Student: Which surface of the target does this antibody Fv cover? The target is an ATP synthase F1 delta/epsilon subunit N-terminal domain-containing protein from unclassified Candidatus Omnitrophota.

Target: MFKVTLLTPKEQLYIGLALKVILPTQEGEITILDFHQPILSRLAQGVISVDDRWLFKIKDGIAQMSGLELLGMVET

Starting heavy and light variable domains: VH: DVQLKQSGPGLVQPSQSLSITCTVSGFSLTDYSVHWVRQSPGKGLEWLGVIWLDGETDYNAAFISRLTISKDNSKSQVFFKMNSLQANDTGIYYCGRAISAGRIDYWGQGTSVTVSS VL: DIQMTQTTSSLSASLGDRVTISCRASQDIDDFLNWYQQKPDGTVKLLIYYTSNLHSGVPSRFSGSGSGTDYSLTISNLEQEDIATYFCQQGLKLPATFGGGTKLEIK

Folding the sequences together gives this model.
Amino acid sequence: MFKVTLLTPKEQLYIGLALKVILPTQEGEITILDFHQPILSRLAQGVISVDDRWLFKIKDGIAQMSGLELLGMVET
Amino acid sequence: DVQLKQSGPGLVQPSQSLSITCTVSGFSLTDYSVHWVRQSPGKGLEWLGVIWLDGETDYNAAFISRLTISKDNSKSQVFFKMNSLQANDTGIYYCGRAISAGRIDYWGQGTSVTVSS
Amino acid sequence: DIQMTQTTSSLSASLGDRVTISCRASQDIDDFLNWYQQKPDGTVKLLIYYTSNLHSGVPSRFSGSGSGTDYSLTISNLEQEDIATYFCQQGLKLPATFGGGTKLEIK
């Protein structure tokens, strides 16, 4: 499990633990699991999925994975 | 390769229970949710429920009183049990793997279930 | 619950035709619309997800479009293997709900 924080300028979309996050990027969907290598990715328009259960439609954003924490700064 | 293989009885007497095992390969049940859908002549495709990555479940309200979904991650098996079957429960029952955007990207072969009168 | 409607229950077309199958939602589903193909033997496959994205391995003659409550699946250059029933499904809210299906036959 790793910590996930998804924010917009106005609100918190998700704060909690997760087993899997799927992020939309220009090159396609990427999957984040435990101990994923550090990344900083520009997000494309699409859907962020947390554990296949919580879905967030976004227009743009940035995601950073470091250690066991994923931070997403997105625009909906 | 991703596969979902279903086993279980095809003929069930009224008021008895239906049990189906969905055995998965090519992915881990800790990484993907598994959904159950049935197809019947009267109601077409109906979503029945889901077991999430962490083992929590959600059920269609019409079935919540008689449906139980569970899994064994180490055996790569998902278990479906529905009690008190009646004639209108006759149909084809599918398990399926879901991913982002609520889509079921791989389906089991289906289990044809007939509730005899 | 969100209801999904496919008003055309069956459709006949010739090889090489362009076919469009429609799907309507009872409320805005914000592009959370998937398309499935069910072959006569009962095999079900995902074709299109999130309105217009082609699932891996699906031929490019399949395409999806729509927004809000109105969605469609288009099959260009119809082939014999496209004989199947096509279902739309909304993935916005549980319970997931499906259209009644459109059976496609080659005449």

Tutor: It covers strands carrying hydrophobic Ile22, Val47 and Leu55 and charged Glu29, Arg53 and Lys57, plus loops bearing Leu19, Lys20, Asp51 and Asp52. Numbering is sequential along each chain. I call antibody residues heavy or light; the others are the target's. Every structure and effect here comes from comparing predictions, not from measurement. Each mutant is judged against the parent, the best design so far.

Student: What is predicted for binding with heavy A101F?

Tutor: Decline, and a large one. Heavy Ala101, in CDR-H3, only grazes Leu55. Phenylalanine offers more hydrophobic surface, but this mutant has no reliably modelled pose, so contacts cannot explain the loss.

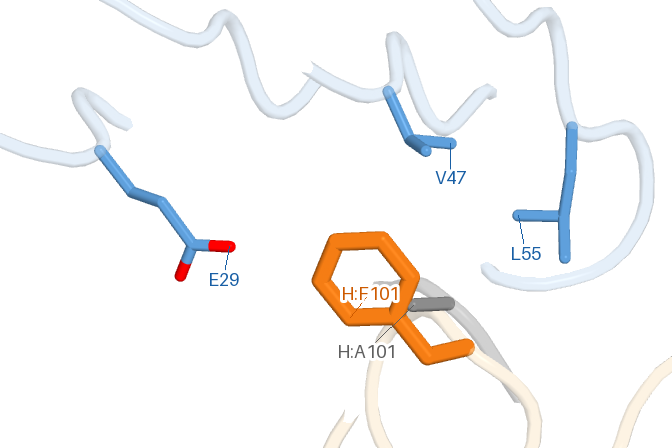
Heavy A101F near Glu29, Val47 and Leu55, with the old side chain gray, the new one orange and target residues blue. Throughout, dashed lines are the polar contacts of just the one model drawn; the text counts only contacts that most of the models share.

Student: Would heavy D31S with heavy A101F bind weaker than the parent, or stronger?

Tutor: Weaker, the prediction says. Heavy Asp31, in CDR-H1, makes a backbone hydrogen bond to Lys20. The pose is again uncertain, so whether serine keeps it is unknown.

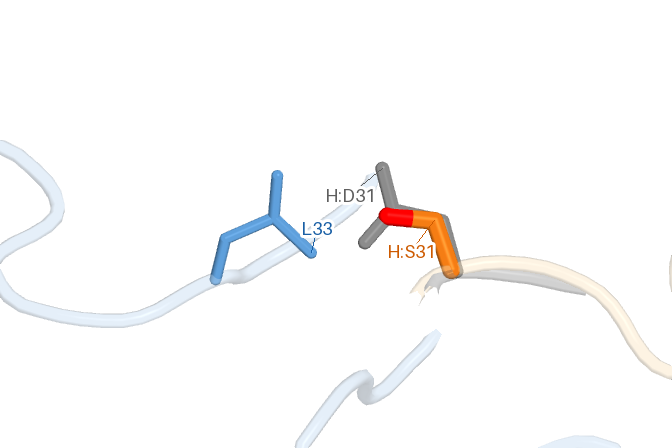
Heavy D31S beside the target's Leu33.

Student: Which direction does binding move with heavy L53A and light G91F?

Tutor: Downward, as modelled. Heavy Leu53, in CDR-H2, rests against Leu19, Asp51 and Asp52, while light Gly91, in CDR-L3, skims Leu55. Alanine may leave a gap or phenylalanine may crowd, but no dependable pose emerges to tell.

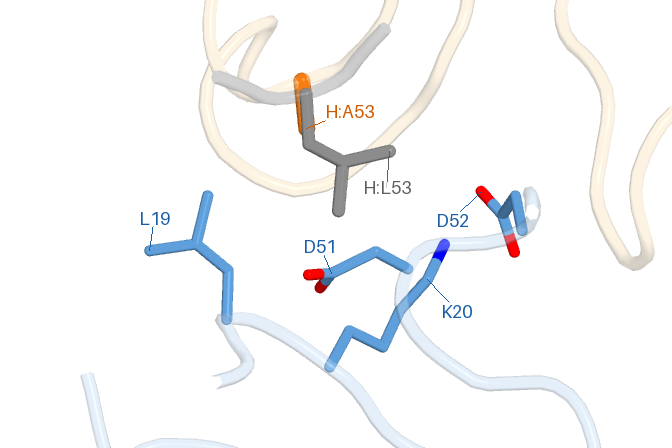
Heavy L53A with Leu19, Lys20, Asp51 and Asp52.

Student: Is the antibody a worse binder after heavy I99E, heavy A101F and light Y50W?

Tutor: No, it is predicted to bind better, and becomes the parent. Heavy Ile99 hardly reached Asp52; the glutamate lies against Ile22, though near like-charged Glu29. Heavy Phe101 now settles on Arg53 and Leu55, with a backbone-to-backbone hydrogen bond to Asp52. Light Trp50, in CDR-L2, covers Val47 as tyrosine did, and light Asp30 gains a backbone hydrogen bond to Lys57. Since heavy A101F alone fares badly, its value apparently depends on one or both companions.

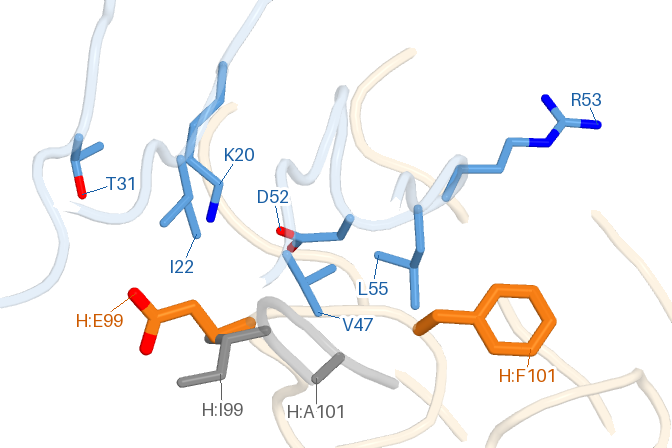
Heavy I99E and A101F among Lys20, Ile22, Thr31, Val47, Asp52, Arg53 and Leu55.

Student: Are heavy L53N and E56Y together neutral for binding?

Tutor: No, they are predicted to be very detrimental. In the parent, heavy Leu53 contacts Leu19, Lys20, Asp51 and Asp52, and heavy Glu56 forms a salt bridge with Arg53. The mutations remove a hydrophobic side chain and a complementary charge, but the new pose is too uncertain to apportion blame.

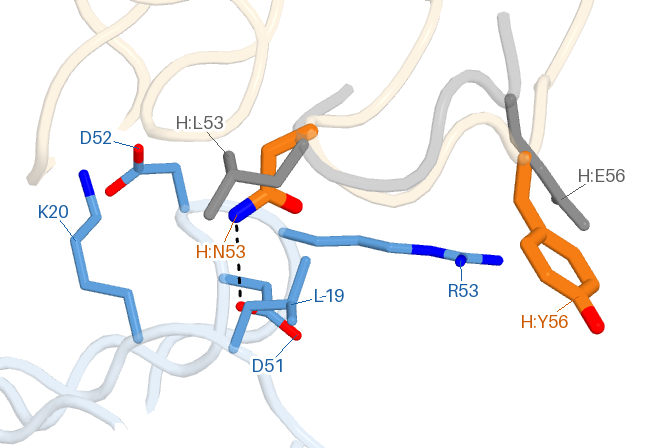
Heavy L53N and E56Y with Leu19, Lys20, Asp51, Asp52 and Arg53.

Student: A colleague thinks the heavy Y32F, S33E and D54T mutant binds more poorly. Is that true?

Tutor: The prediction agrees, by a wide margin. Heavy Tyr32 brushes Lys20 and Asp52, heavy Asp54 brushes Leu19, and heavy Ser33 has a backbone hydrogen bond to Asp52. A glutamate there might repel Asp52, though without a trustworthy pose that is conjecture.

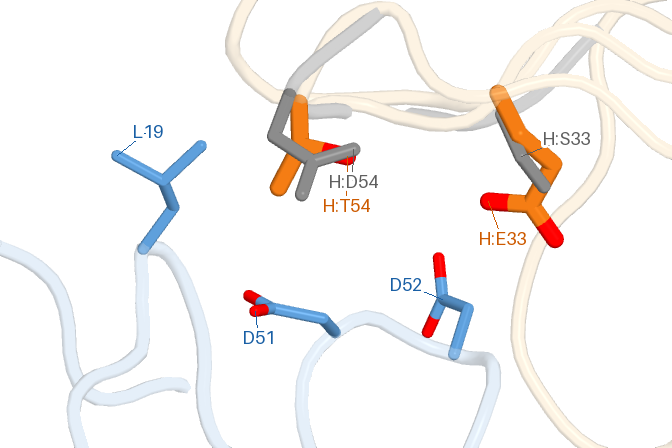
Heavy S33E and D54T near Leu19, Asp51 and Asp52.

Student: What is the forecast for binding with heavy G102A?

Tutor: Improvement, so it is carried forward. Neither residue touches the target steadily. Elsewhere, heavy Ser100 gains a backbone hydrogen bond to Asp52, heavy Glu99 comes near that same acid, and light Asp31 loses its salt bridge with Lys57. Alanine restricts the backbone more than glycine and may steady CDR-H3, but that is an inference.

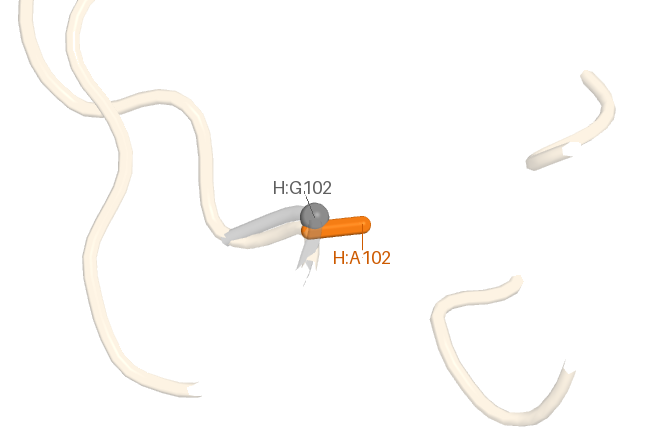
Heavy G102A, with no target residue close enough to draw.

Student: Would heavy S33A, W52L and S100G bind weaker or stronger?

Tutor: Much weaker, by prediction. Heavy Trp52 lies across Asp52 and Arg53, whereas leucine reaches only Arg53, and heavy Phe101 loses its backbone bond to Asp52. Heavy Ala33 makes a backbone hydrogen bond to Asp52, and heavy Gly100 to both Ser49 and Asp52, but these apparently cannot compensate.

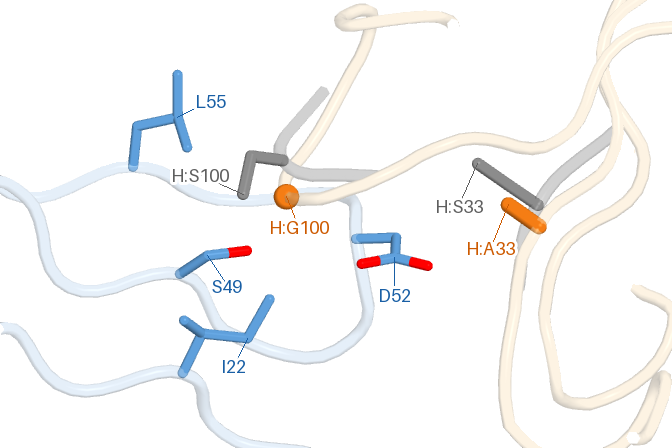
Heavy S100G and S33A with Ile22, Ser49, Asp52 and Leu55.

Student: Which way does binding go with heavy Y32A, S100Y and R103Y?

Tutor: Steeply downward, in the model. Heavy Tyr100 trades serine's backbone bond to Asp52 for contact with Ile22, Glu29 and Ser49, hydrogen bonding to Glu29. But heavy Tyr103 finds no steady partner where arginine paired with Glu29, heavy Ala32 no longer brushes Lys20, and heavy Glu99 loses Ile22 and a salt bridge with Lys20. No single culprit is isolated.

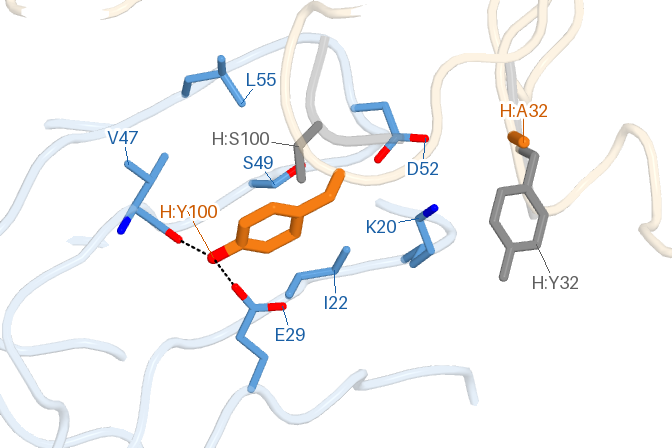
Heavy S100Y and Y32A among Lys20, Ile22, Glu29, Val47, Ser49, Asp52 and Leu55.

Student: Do heavy Y32N and S100Y make a worse binder than the parent?

Tutor: No, predicted binding is better, and this is the new parent. Heavy Asn32 stays marginal, near Lys20 and Asp52. In place of serine's bond to Asp52, heavy Tyr100 spreads over Ile22, Glu29, Val47, Ser49 and Leu55 and hydrogen bonds to Glu29. A ring with a hydroxyl plausibly suits this hydrophobic patch with its acidic edge. Heavy Glu99 gains a backbone bond to Ser49, while heavy Arg103 loses its Glu29 salt bridge and light Phe32 leaves Val47.

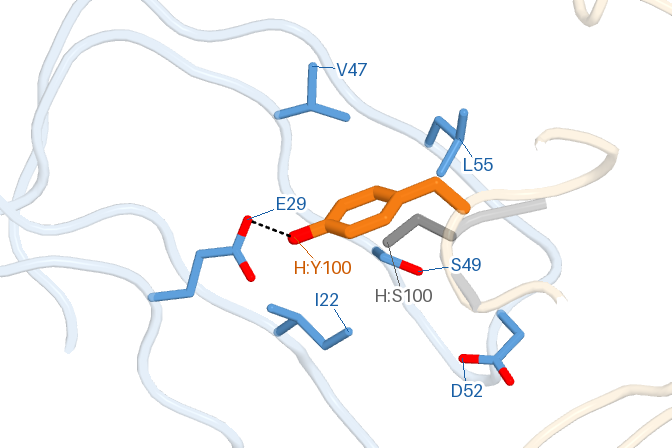
Heavy S100Y with Ile22, Glu29, Val47, Ser49, Asp52 and Leu55.

Student: Is heavy Y100L a neutral change?

Tutor: No, it carries a large predicted penalty. Leucine still covers Ile22, Val47, Ser49 and Leu55 but cannot hydrogen bond to Glu29. Heavy Arg103 regains that partner, while backbone bonds from heavy Glu99 to Ser49 and light Asp30 to Lys57 disappear. This single mutation suggests that hydrophobic bulk alone is insufficient here.

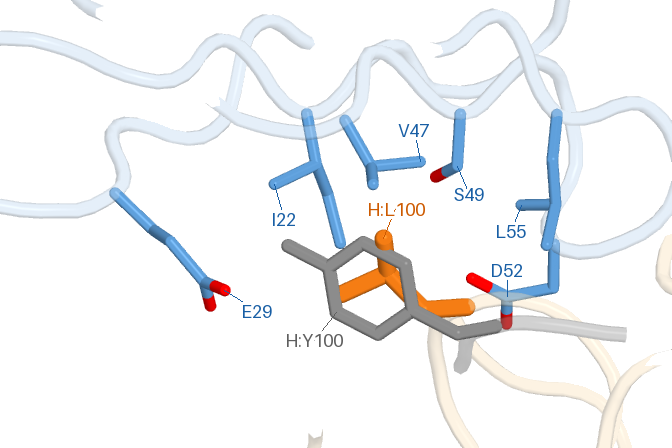
Heavy Y100L with Ile22, Glu29, Val47, Ser49, Asp52 and Leu55.

Student: My colleague expects poorer binding from heavy N32S with Y100R. What is your opinion?

Tutor: Your colleague matches the prediction, and the drop is large. Heavy Arg100 forms a salt bridge with Glu29 and keeps Ile22, but abandons Val47, Ser49 and Leu55. Heavy Ser32 only skims Asp52, and heavy Ser33 and Leu53 lose their hold on that residue. Charge pairing seems a poor substitute for the ring's coverage.

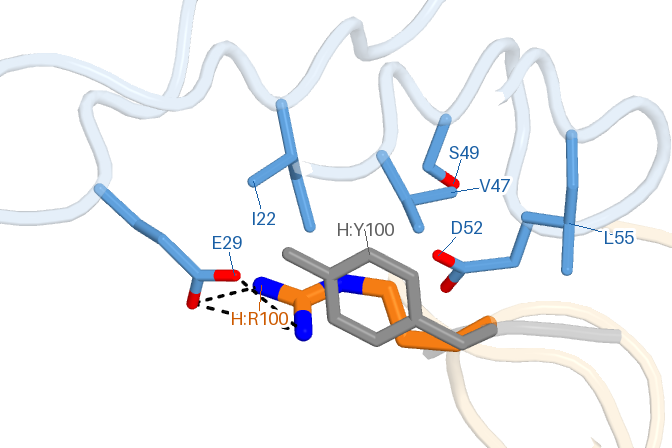
Heavy Y100R with Ile22, Glu29, Val47, Ser49, Asp52 and Leu55.

Student: How should heavy D54S with light D30M affect binding?

Tutor: Decline, computed to be severe. Heavy position 54 just grazes Leu19 either way. Light Asp30, in CDR-L1, holds Lys57 by a salt bridge and a backbone hydrogen bond; uncharged methionine keeps neither, a likely cost. Heavy Glu99 also loses Lys20 and Ile22.

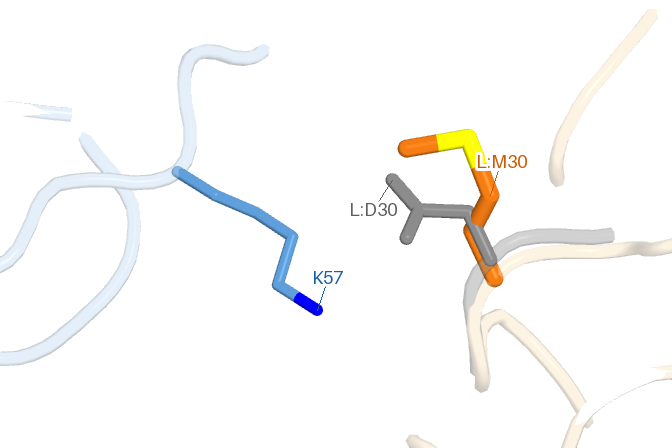
Light D30M beside the target's Lys57.

Student: Is binding weaker or stronger with heavy D31T, S33Y and F101W?

Tutor: Far weaker, as predicted. The parent's heavy Asp31 engages Lys20 and Leu33, heavy Ser33 bonds to Asp52, and heavy Phe101 fits against Arg53 and Leu55. Larger rings may crowd this region, but the mutant cannot be placed with confidence.

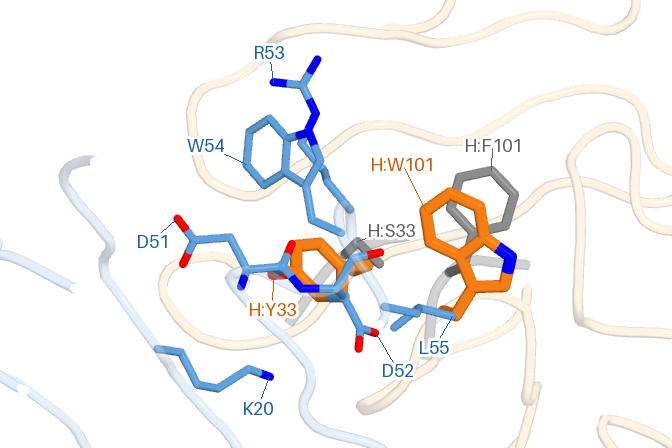
Heavy F101W and S33Y among Lys20, Asp51, Asp52, Arg53, Trp54 and Leu55.

Student: Where does binding move with heavy E56V, E99R and Y100S?

Tutor: Sharply downward, computationally. Heavy position 56 now only brushes Arg53, with either side chain. Heavy Arg99 gives up glutamate's contacts with Lys20, Ile22 and Ser49 for a hydrogen bond to the target's Thr31. Heavy Ser100 has just a backbone bond to Asp52. Salt bridges return at heavy Arg103 and light Asp31, seemingly too little to offset those losses.

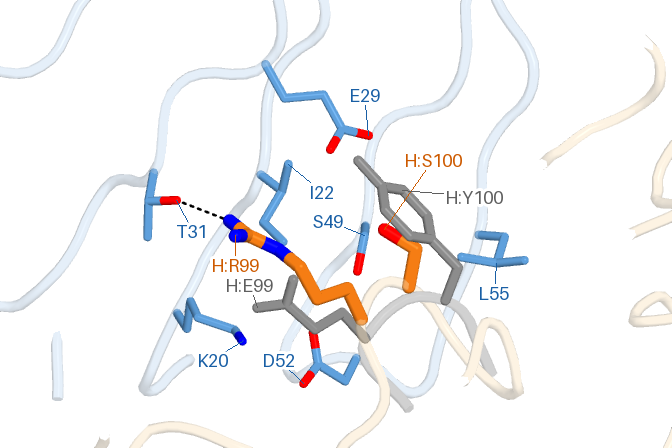
Heavy Y100S and E99R among Lys20, Ile22, Glu29, Thr31, Ser49, Asp52 and Leu55.

Student: Is it a worse binder after heavy L53N alone?

Tutor: Yes, it is predicted to bind far worse. Asparagine touches and hydrogen bonds to Asp51, but loses leucine's contacts with Leu19, Lys20 and Asp52. Heavy Ser33 also loses its bond to Asp52. Despite the surrounding charges, this spot appears to favor nonpolar bulk.

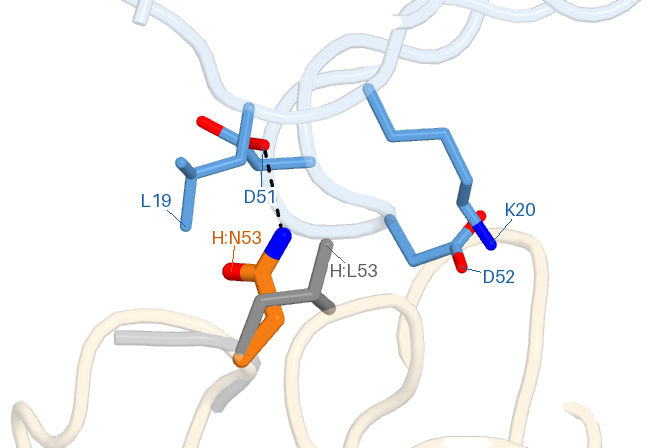
Heavy L53N with Leu19, Lys20, Asp51 and Asp52.

Student: Are heavy D31Q and Y100K neutral together?

Tutor: No, they are detrimental in the model. Heavy Gln31 keeps the backbone bond to Lys20 but loses Leu33. Heavy Lys100, like arginine, pairs with Glu29 and touches Ile22 while leaving Val47, Ser49 and Leu55, which probably contributes. Heavy Glu99 also loses its salt bridge with Lys20.

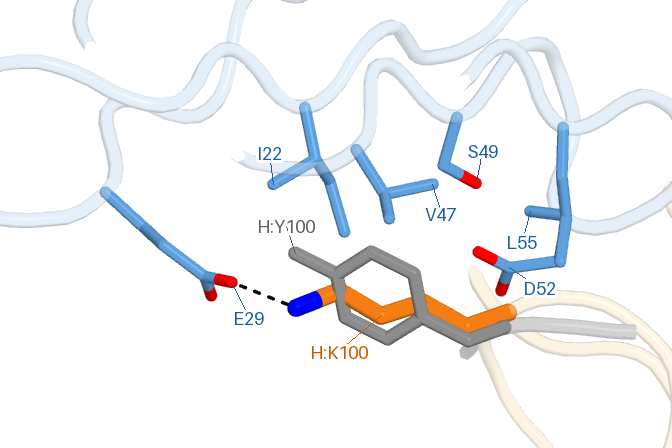
Heavy Y100K with Ile22, Glu29, Val47, Ser49, Asp52 and Leu55.

Student: Which design is best overall?

Tutor: The one carrying heavy Y32N, I99E, S100Y, A101F and G102A with light Y50W. It is predicted to bind far better than the start, with a confidently modelled interface.

Its sequence is: VH: DVQLKQSGPGLVQPSQSLSITCTVSGFSLTDNSVHWVRQSPGKGLEWLGVIWLDGETDYNAAFISRLTISKDNSKSQVFFKMNSLQANDTGIYYCGRAEYFARIDYWGQGTSVTVSS VL: DIQMTQTTSSLSASLGDRVTISCRASQDIDDFLNWYQQKPDGTVKLLIYWTSNLHSGVPSRFSGSGSGTDYSLTISNLEQEDIATYFCQQGLKLPATFGGGTKLEIK

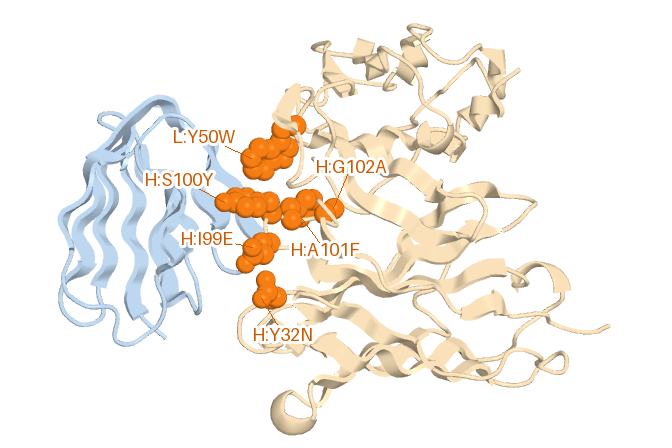
The final complex, with the target pale blue, the antibody pale orange and side chains that differ from the start as orange spheres.

Student: So what does this target want from a binder?

Tutor: The predictions favor an aromatic center in CDR-H3: heavy Tyr100 covering Ile22, Val47 and Leu55 while hydrogen bonding to Glu29, and heavy Phe101 against Arg53 and Leu55, supported by alanine at heavy 102. That phenylalanine is favored only in company, having arrived with heavy Glu99 and light Trp50.

Around the center, they favor leucine at heavy 53 against the loops, tryptophan at heavy 52 over Asp52 and Arg53, and a small residue at heavy 33. Acids face the target's bases: heavy Glu99 at Lys20, heavy Asp58 at Arg53 and light Asp30 at Lys57.

They disfavor leucine at heavy 100 and asparagine at heavy 53. On the weaker evidence of combined mutations, they also disfavor small or basic residues at heavy 100, bulky or acidic ones at heavy 33, and removing the acids at heavy 99 and light 30. Above all, avoid trading broad packing for an isolated hydrogen bond or salt bridge.